User: The target is a lipoprotein from a Flavobacteriaceae bacterium: MKKLILITLIFVAFSSCSNMESDAQKACELIAETAELMPEVIQLGLKSSFGDEESKKEAYKKLSKVKSKMESMALELAIINKKYDEDEFQAYLLDNCETAKNLKEIGEAFGDSLENN

My starting design is a 94-residue minibinder: NKRKEKKRSLMRESLDDTAKFVKKKAEEGEISPELAEEFLEELEEIDEEFEEDLEEVDEEDEEADFKYTKKYLKNVKIYAIKTLKFIKKVKESQ

Backbone model:
């Protein structure tokens, strides 16, 4: 009985300690799926910067669809984030997910280019 | 490996389509031929570097898919940065 109770407490403690790690791994996978869209975003960003108005409009329409997909994934990430202190989870994620670090850097650079157009 | 080939396809399709677009705009006089040629060479370098990076990953490694993703993001970052610099150069030349 005492050994079974101790083993149960250890199991619960490990489960609690690994929840953020497990959720961060899931979040990192969602971010990786978002990154699969990045070459298309880059291409459409270029096309929306040059060309006739019809070509720009078509590129912007496609970019809007990709943006909607990324927003859906961001909503899933927000649900995961609500389980934790936001600043703590974001710091953990950026320290433990190279995908998140690179995607943040790429997204910021791309946003500045679009705004200056 | 199915995930490796997906990343290769996503990158190559975008690089090829971007290259075709840039060549067309240079032929139409909207982009200087000199700037277009410089950028097209950079796109080819990205494609070649990505292929080399993918070949370095051991497909039987338990972490192969993670390593493919890391190589992919490295090259996506380069592609994004080079493309943004190109857009800026073209606009400054106008």
């Amino acid at each position: 009985m005492k050994k079974l109770i101790l083993i149960t407490l250890i199991f619960v403690a490990f489960s609690s300690c690994s929840n953020m790690e497990s959720d961060a791994q899931k979040a990192c996978e969602l971010i990786a799926e978002t990154a699969e869209l990045m070459p298309e975003v880059i291409q459409l960003g270029l096309k929306s910067s040059f060309g006739d108005e019809e070509s720009k409009k078509e590129a912007y329409k496609k970019l809007s669809k990709v943006k909607s997909k990324m927003e859906s994934m961001a909503l899933e990430l927000a649900i995961i984030n609500k389980k934790y202190d936001e600043d703590e989870f974001q710091a953990y994620l950026l320290d433990n997910c190279e995908t998140a670090k690179n995607l943040k850097e790429i997204g910021e650079a791309f946003g500045d280019s679009l705004e200056n157009n | 490996n199915k995930r490796k080939e997906k990343k290769r396809s996503l990158m190559r399709e975008s690089l090829d389509d971007t290259a075709k677009f840039v060549k067309k705009k240079a032929e139409e006089g909207e982009i200087s031929p000199e700037l277009a040629e410089e950028f097209l060479e950079e796109l080819e370098e990205i494609d070649e570097e990505f292929e080399e990076d993918l070949e370095e990953v051991d497909e039987e490694d338990e972490e192969a898919d993670f390593k493919y993703t890391k190589k992919y993001l490295k090259n996506v970052k380069i592609y994004a940065i080079k493309t943004l610099k190109f857009i800026k150069k073209v606009k400054e030349s106008q």

Where do they meet?

Model: Binder helices 1 and 3 lie against a mostly helical site, where the target's nonpolar Pro39, Ile42, Leu46 and Phe50 are accompanied by charged Glu36, Lys47, Glu98 and Glu105. All structures and effects here are computed predictions, not measurements. Each mutant is compared with the template, the best design so far.

User: Is Lys77Met worth synthesizing if my goal is tighter binding?

Model: No, it is predicted to bind worse. On helix 3, methionine keeps the contact with target Ile106 and adds Phe110, but cannot form lysine's salt bridge to Glu105. Binder Lys6 also loses its bridge to target Glu36, so lost charge pairing may outweigh the new packing.

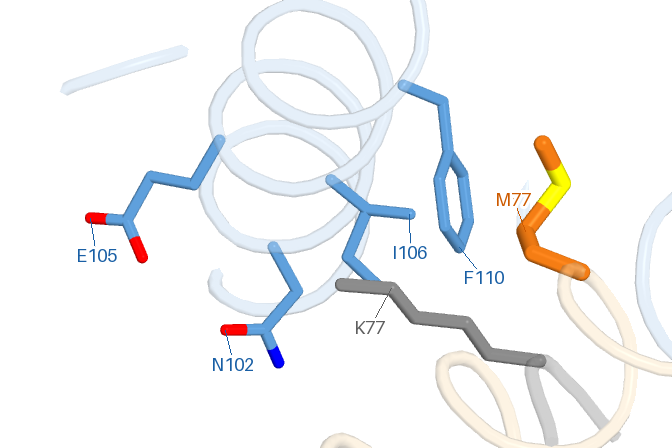
Lys77Met, with the old side chain gray, the new one orange, and target Glu105, Ile106 and Phe110 blue. These views use one predicted model apiece and draw its polar contacts as dashes; only those that persist from model to model count as bonds in the text.

User: How's binding affected by Tyr79Val?

Model: Negatively, the prediction says. This helix 3 tyrosine rests against target Pro39 and Ile42, while valine touches only Ile42, probably being too short to span both.

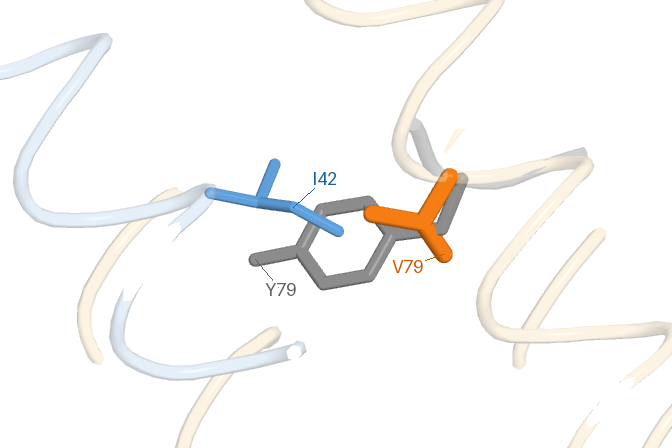
Tyr79Val near target Ile42, with the old binder overlaid on the new pose.

User: Is binding gained or reduced with Leu73Ile?

Model: Neither; predicted binding is about the same. On helix 3, isoleucine keeps leucine's contacts with target Ala35 and Thr99 and adds Ala32 and Asn102, without evident benefit. Leucine stays.

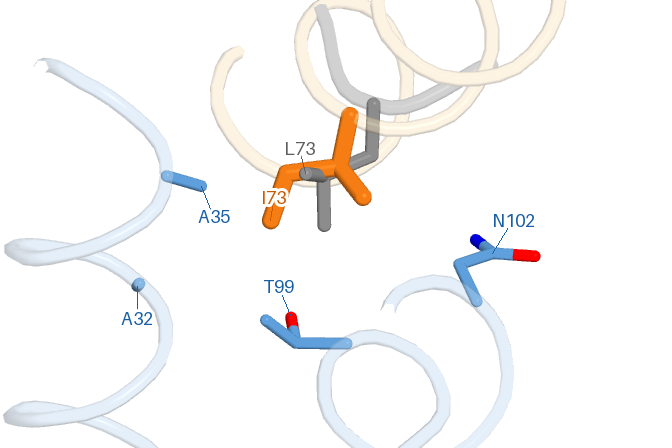
Leu73Ile among target Ala32, Ala35, Thr99 and Asn102.

User: Is Lys91Leu worth making?

Model: Probably not; modelled binding looks unchanged. Lysine, late in helix 3, hydrogen-bonds to target Asn117, while leucine only grazes Ser49. That bond seems to contribute little.

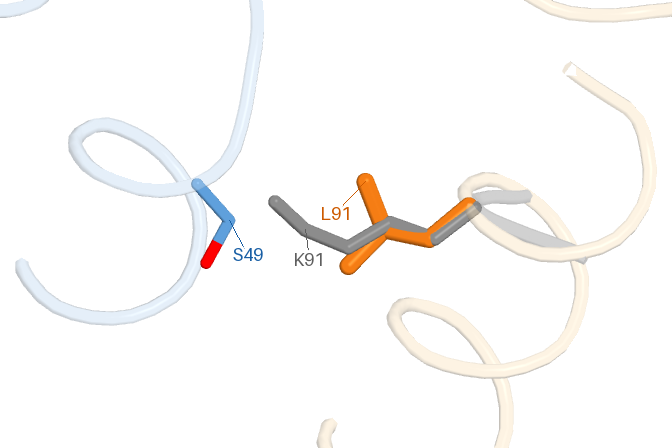
Lys91Leu near target Ser49, with the old binder overlaid on the new pose.

User: How's binding affected by Lys7Tyr?

Model: Positively, by prediction, and this mutant becomes the template. On helix 1, a salt bridge to target Glu36 gives way to a glancing touch. Elsewhere, binder Arg3 pairs with target Glu98 and binder Ser14 hydrogen-bonds to target Gln43, so the benefit may be indirect.

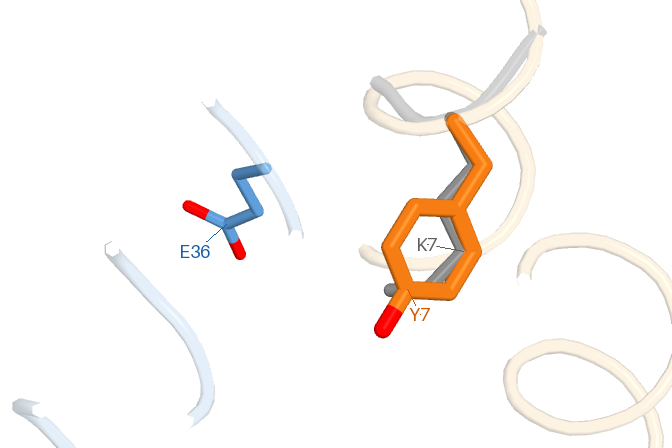
Lys7Tyr near target Glu36, with the old binder overlaid on the new pose.

User: Is binding gained or reduced with Thr18Ser, Lys25Leu, Glu27Lys and Ala80Met together?

Model: Gained, as modelled, and all four join the template. On helix 1, position 25 moves from target Gly51 to Phe50, whose ring suits nonpolar leucine. Position 18 eases off target Leu46, and 27 has no lasting contact before or after. On helix 3, Met80 meets target Ile42 as alanine did. Binder Ile87 and Lys91 gain contacts with target Ser49 and Phe50 respectively, though binder Ser14 and Glu30 each lose a hydrogen bond. No single mutation can take the credit.

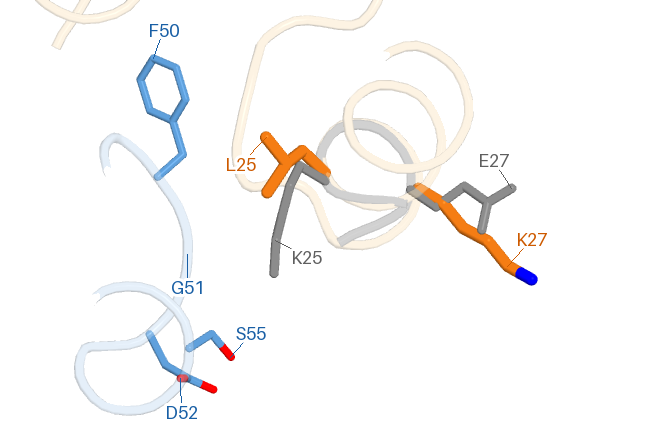
Lys25Leu and Glu27Lys, with target Phe50, Gly51, Asp52 and Ser55.

User: Is a mutant with Leu25Tyr, Phe39His, Lys74Arg and Tyr79Pro worth synthesizing?

Model: No, it is predicted to bind far worse, with no reliable placement on the target. In the template, Leu25 covers target Phe50 and binder Tyr79 covers target Pro39 and Ile42; the other two positions hardly engage. Proline may disrupt helix 3, but its effect isn't isolated.

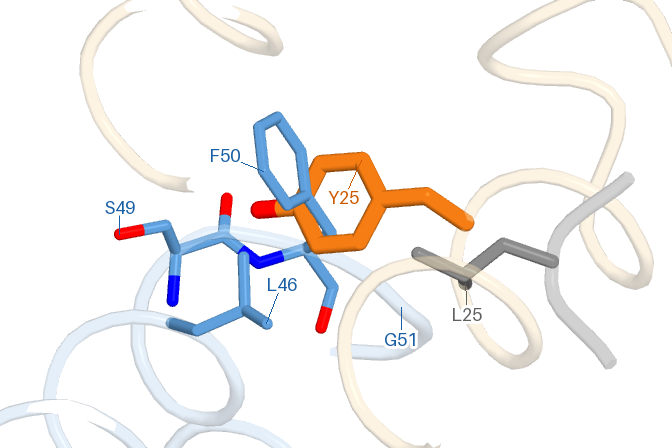
Leu25Tyr overlaid on the template's pose, near target Leu46, Ser49 and Phe50.

User: How's binding affected by Asp65Ser?

Model: It isn't, really, in the prediction. On helix 3, aspartate skims target Glu98 and serine hydrogen-bonds to it, apparently for little net gain. The template keeps aspartate.

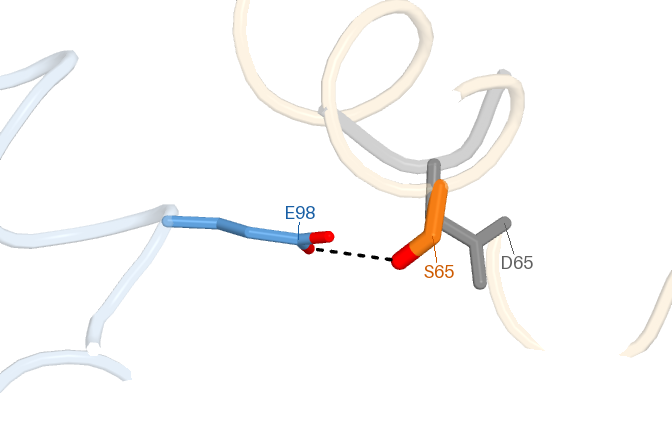
Asp65Ser beside target Glu98.

User: Is binding gained or reduced with Arg3Tyr?

Model: Reduced, as computed. Arginine, early in helix 1, forms a salt bridge with target Glu98. Neutral tyrosine finds no stable partner, suggesting that the charge matters.

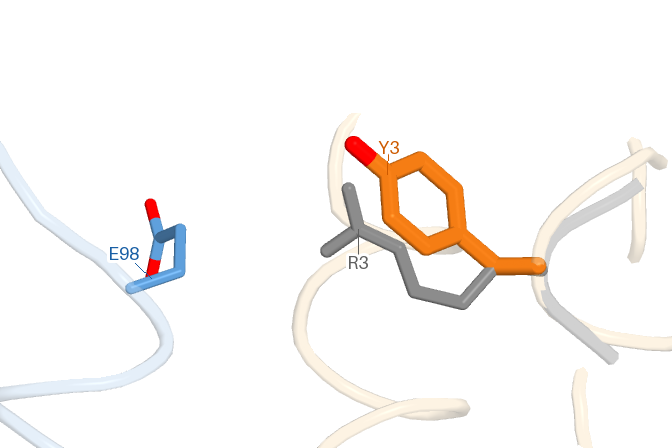
Arg3Tyr with target Glu98.

User: Is Leu73Ile worth making on the current template?

Model: No, here it is expected to bind worse. Leucine now sits against target Asn102 and Leu103; isoleucine keeps both and adds Ile106. Those contacts don't explain the drop, but a mutation's effect can evidently depend on its template.

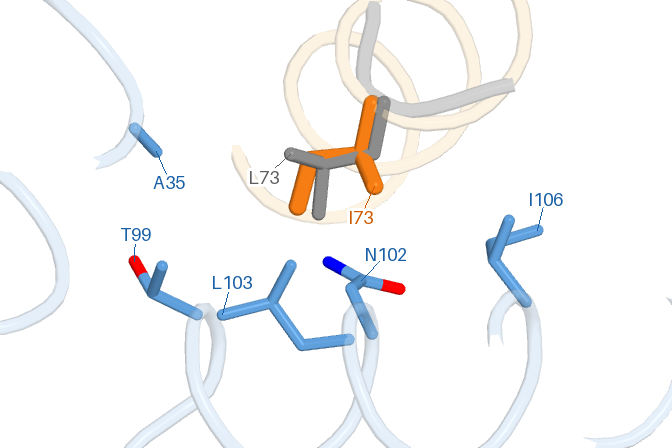
Leu73Ile among target Asn102, Leu103 and Ile106.

User: How's binding affected by Leu10Met, Tyr72Phe, Leu73Phe and Lys77Arg?

Model: Very negatively, by prediction. On helix 3, Phe72 lacks the hydroxyl for tyrosine's hydrogen bond to the target's Ala35 backbone, and binder Phe73 spreads onto target Ala35, Thr99 and Ile106. Positions 10 and 77 keep their target partners, Glu36 and Phe110. The lost bond or added bulk could be responsible.

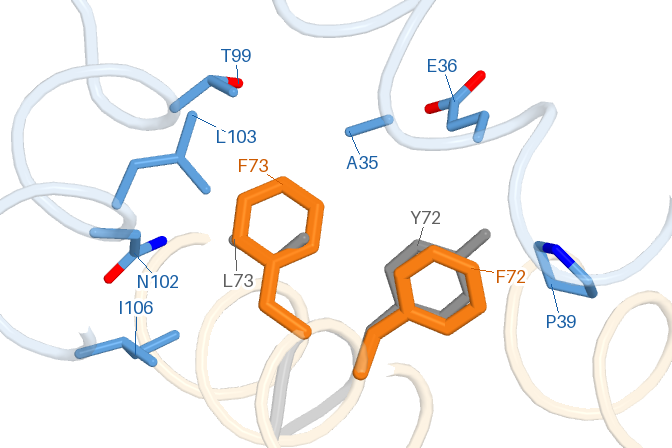
Leu73Phe and Tyr72Phe with target Ala35, Glu36, Pro39, Asn102 and Leu103.

User: Is binding gained or reduced with Ser14Thr, Lys70Leu, Tyr72Leu and Val76Met?

Model: Greatly reduced in the prediction, which yields no trustworthy complex. In the template, Ser14 and Tyr72 hydrogen-bond to the target backbone, Lys70 pairs with target Glu105, and Val76 touches target Pro39. Leucines cannot supply those polar interactions, though the cause remains uncertain.

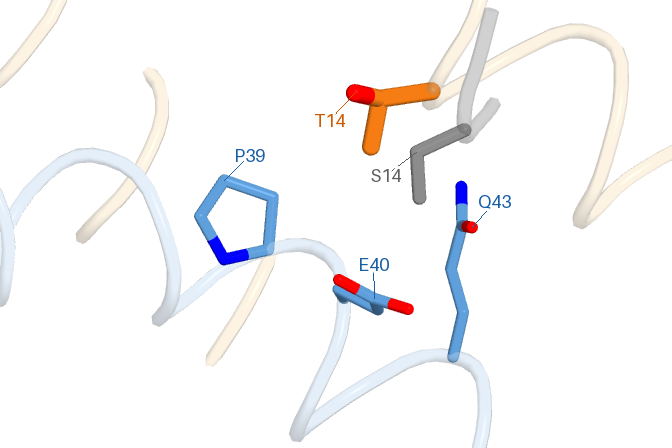
Ser14Thr near target Pro39, Glu40 and Gln43.

User: Is Phe86Tyr worth synthesizing?

Model: Probably not; computed binding looks unchanged. This helix 3 ring loosens its contact with target Leu46, and the added hydroxyl gains no bond to the target.

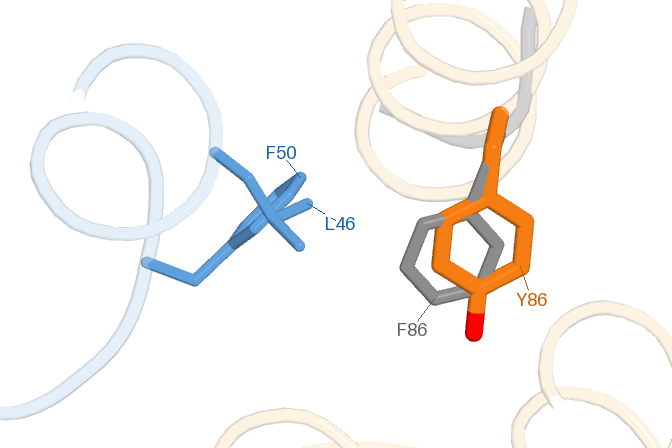
Phe86Tyr beside target Leu46 and Phe50.

User: How's binding affected by Arg3Lys?

Model: Hardly at all, as modelled. Lysine preserves the salt bridge to target Glu98 that tyrosine loses, so either positive side chain seems to serve. Arginine stays.

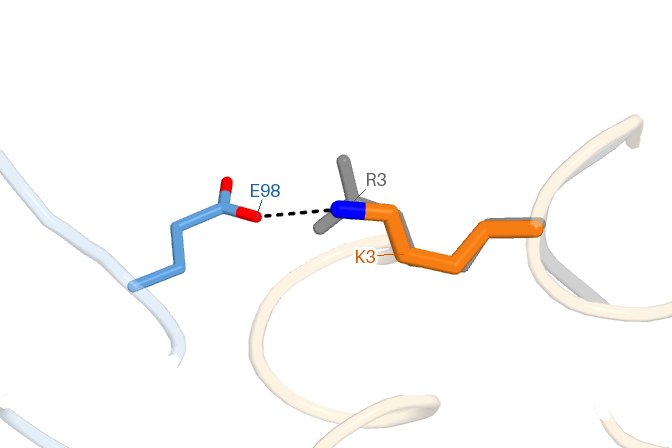
Arg3Lys with target Glu98.

User: Is binding gained or reduced with Leu73Ala?

Model: Sharply reduced, by prediction. Alanine still touches target Asn102 but no longer reaches Leu103. Binder Arg3 also loses its salt bridge, and binder Phe66 its backbone hydrogen bond to target Asn102. Leucine's bulk may keep this whole region seated.

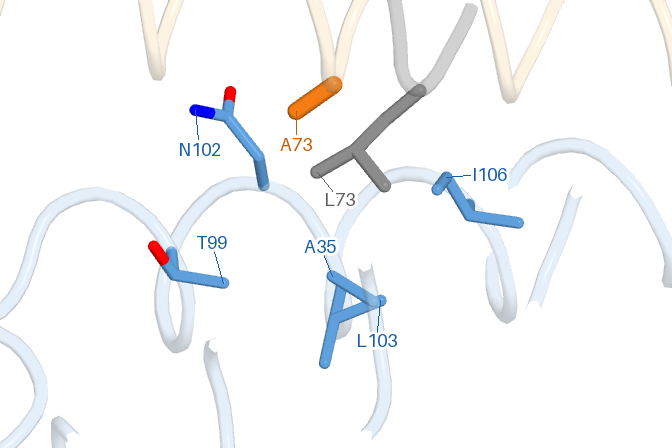
Leu73Ala among target Asn102, Leu103 and Ile106.

User: Is a mutant with Asp17Tyr, Lys77Tyr, Thr83Phe and Ile87Tyr worth making?

Model: No, expected binding is far worse, and no dependable arrangement emerges. The template's Asp17 pairs with target Lys47, while its Lys77, Thr83 and Ile87 cover nonpolar target residues including Phe110, Ile42 and Leu46. Four aromatic rings may crowd the interface while removing a salt bridge.

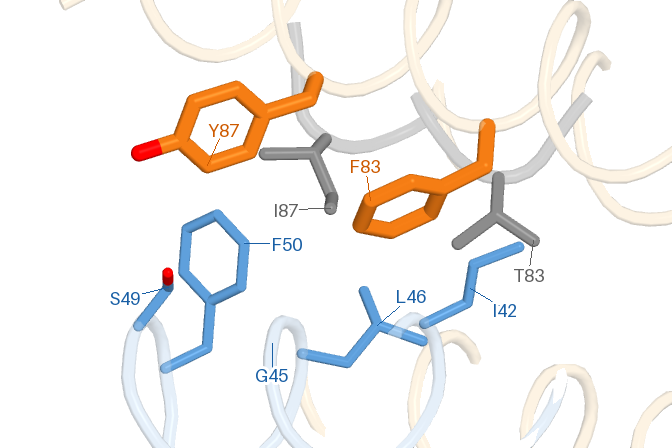
Ile87Tyr and Thr83Phe near target Ile42, Leu46, Ser49 and Phe50.

User: How's binding affected by Leu73Phe alone?

Model: Negatively, as computed. The ring reaches target Ala35, Thr99 and Ile106 but gives up Leu103, and binder Val76 comes off target Pro39. With alanine and isoleucine also worse on this template, leucine's shape seems to matter as well as its size.

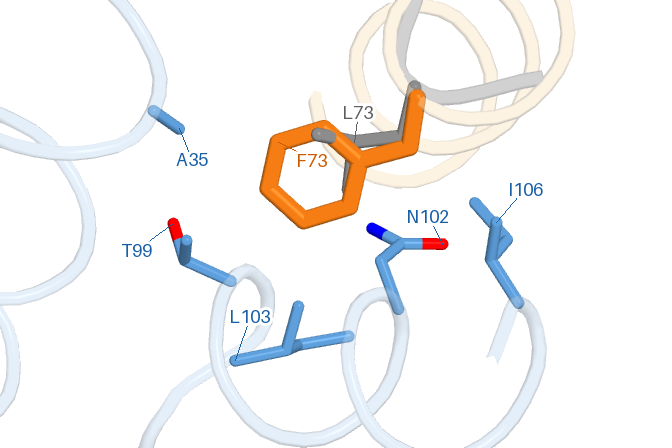
Leu73Phe among target Ala35, Thr99, Asn102, Leu103 and Ile106.

User: Is binding gained or reduced with Phe21Trp?

Model: Neither; it is predicted to stay about level. On helix 1, phenylalanine lies against target Leu46, Lys47 and Phe50, whereas tryptophan meets Lys47 and Ser55, perhaps an even trade. Phenylalanine stays.

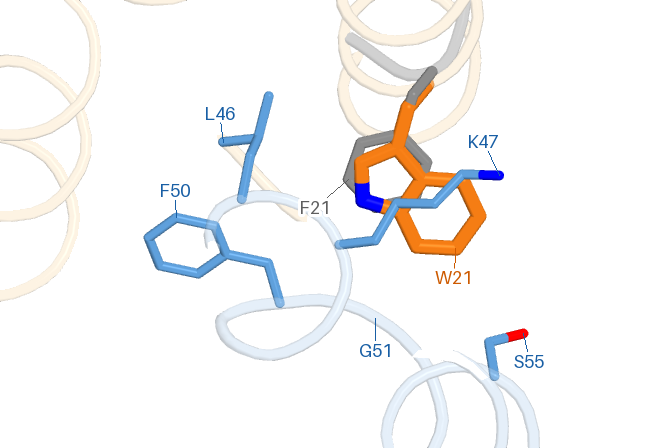
Phe21Trp beside target Leu46, Lys47, Phe50 and Ser55.

User: Which design is best overall?

Model: The one carrying Lys7Tyr, Thr18Ser, Lys25Leu, Glu27Lys and Ala80Met, predicted to bind far better than the start, with a confidently modelled interface: NKRKEKYRSLMRESLDDSAKFVKKLAKEGEISPELAEEFLEELEEIDEEFEEDLEEVDEEDEEADFKYTKKYLKNVKIYMIKTLKFIKKVKESQ

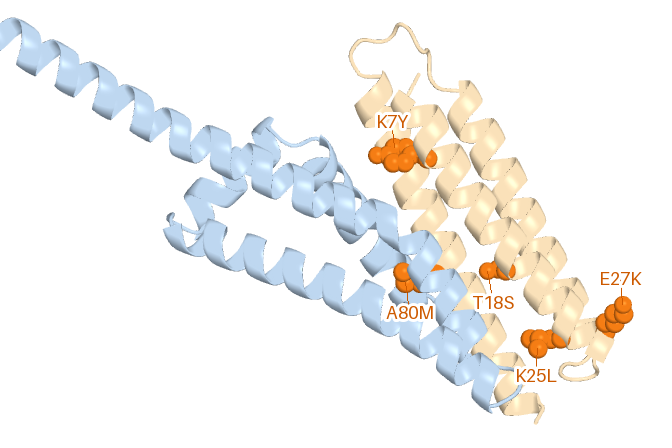
The final complex, with the target pale blue, the binder pale orange and the mutated side chains as orange spheres.

User: What does this target want from a binder?

Model: The predictions favor a largely nonpolar face over the target's Pro39, Ile42, Leu46 and Phe50, supplied by binder Phe21, Leu25, Val76, Tyr79, Met80, Thr83 and Ile87. Single mutants give the clearest support to leucine at 73, facing target Asn102 and Leu103, and to a long-reaching side chain like tyrosine at 79. Positions 21 and 86 each tolerate another aromatic.

Around that face, they favor a positive charge at binder position 3 for target Glu98, and lysine over methionine at 77. The best design also has salt bridges from its Lys6, Asp17 and Lys70, and hydrogen bonds from its Ser14 and Tyr72 to the target backbone, though none is tested alone.

They argue against shrinking 73 or 79 and reshaping 73, and more tentatively against proline in helix 3 or several new aromatics at once. Extra contacts alone are a poor guide to predicted binding.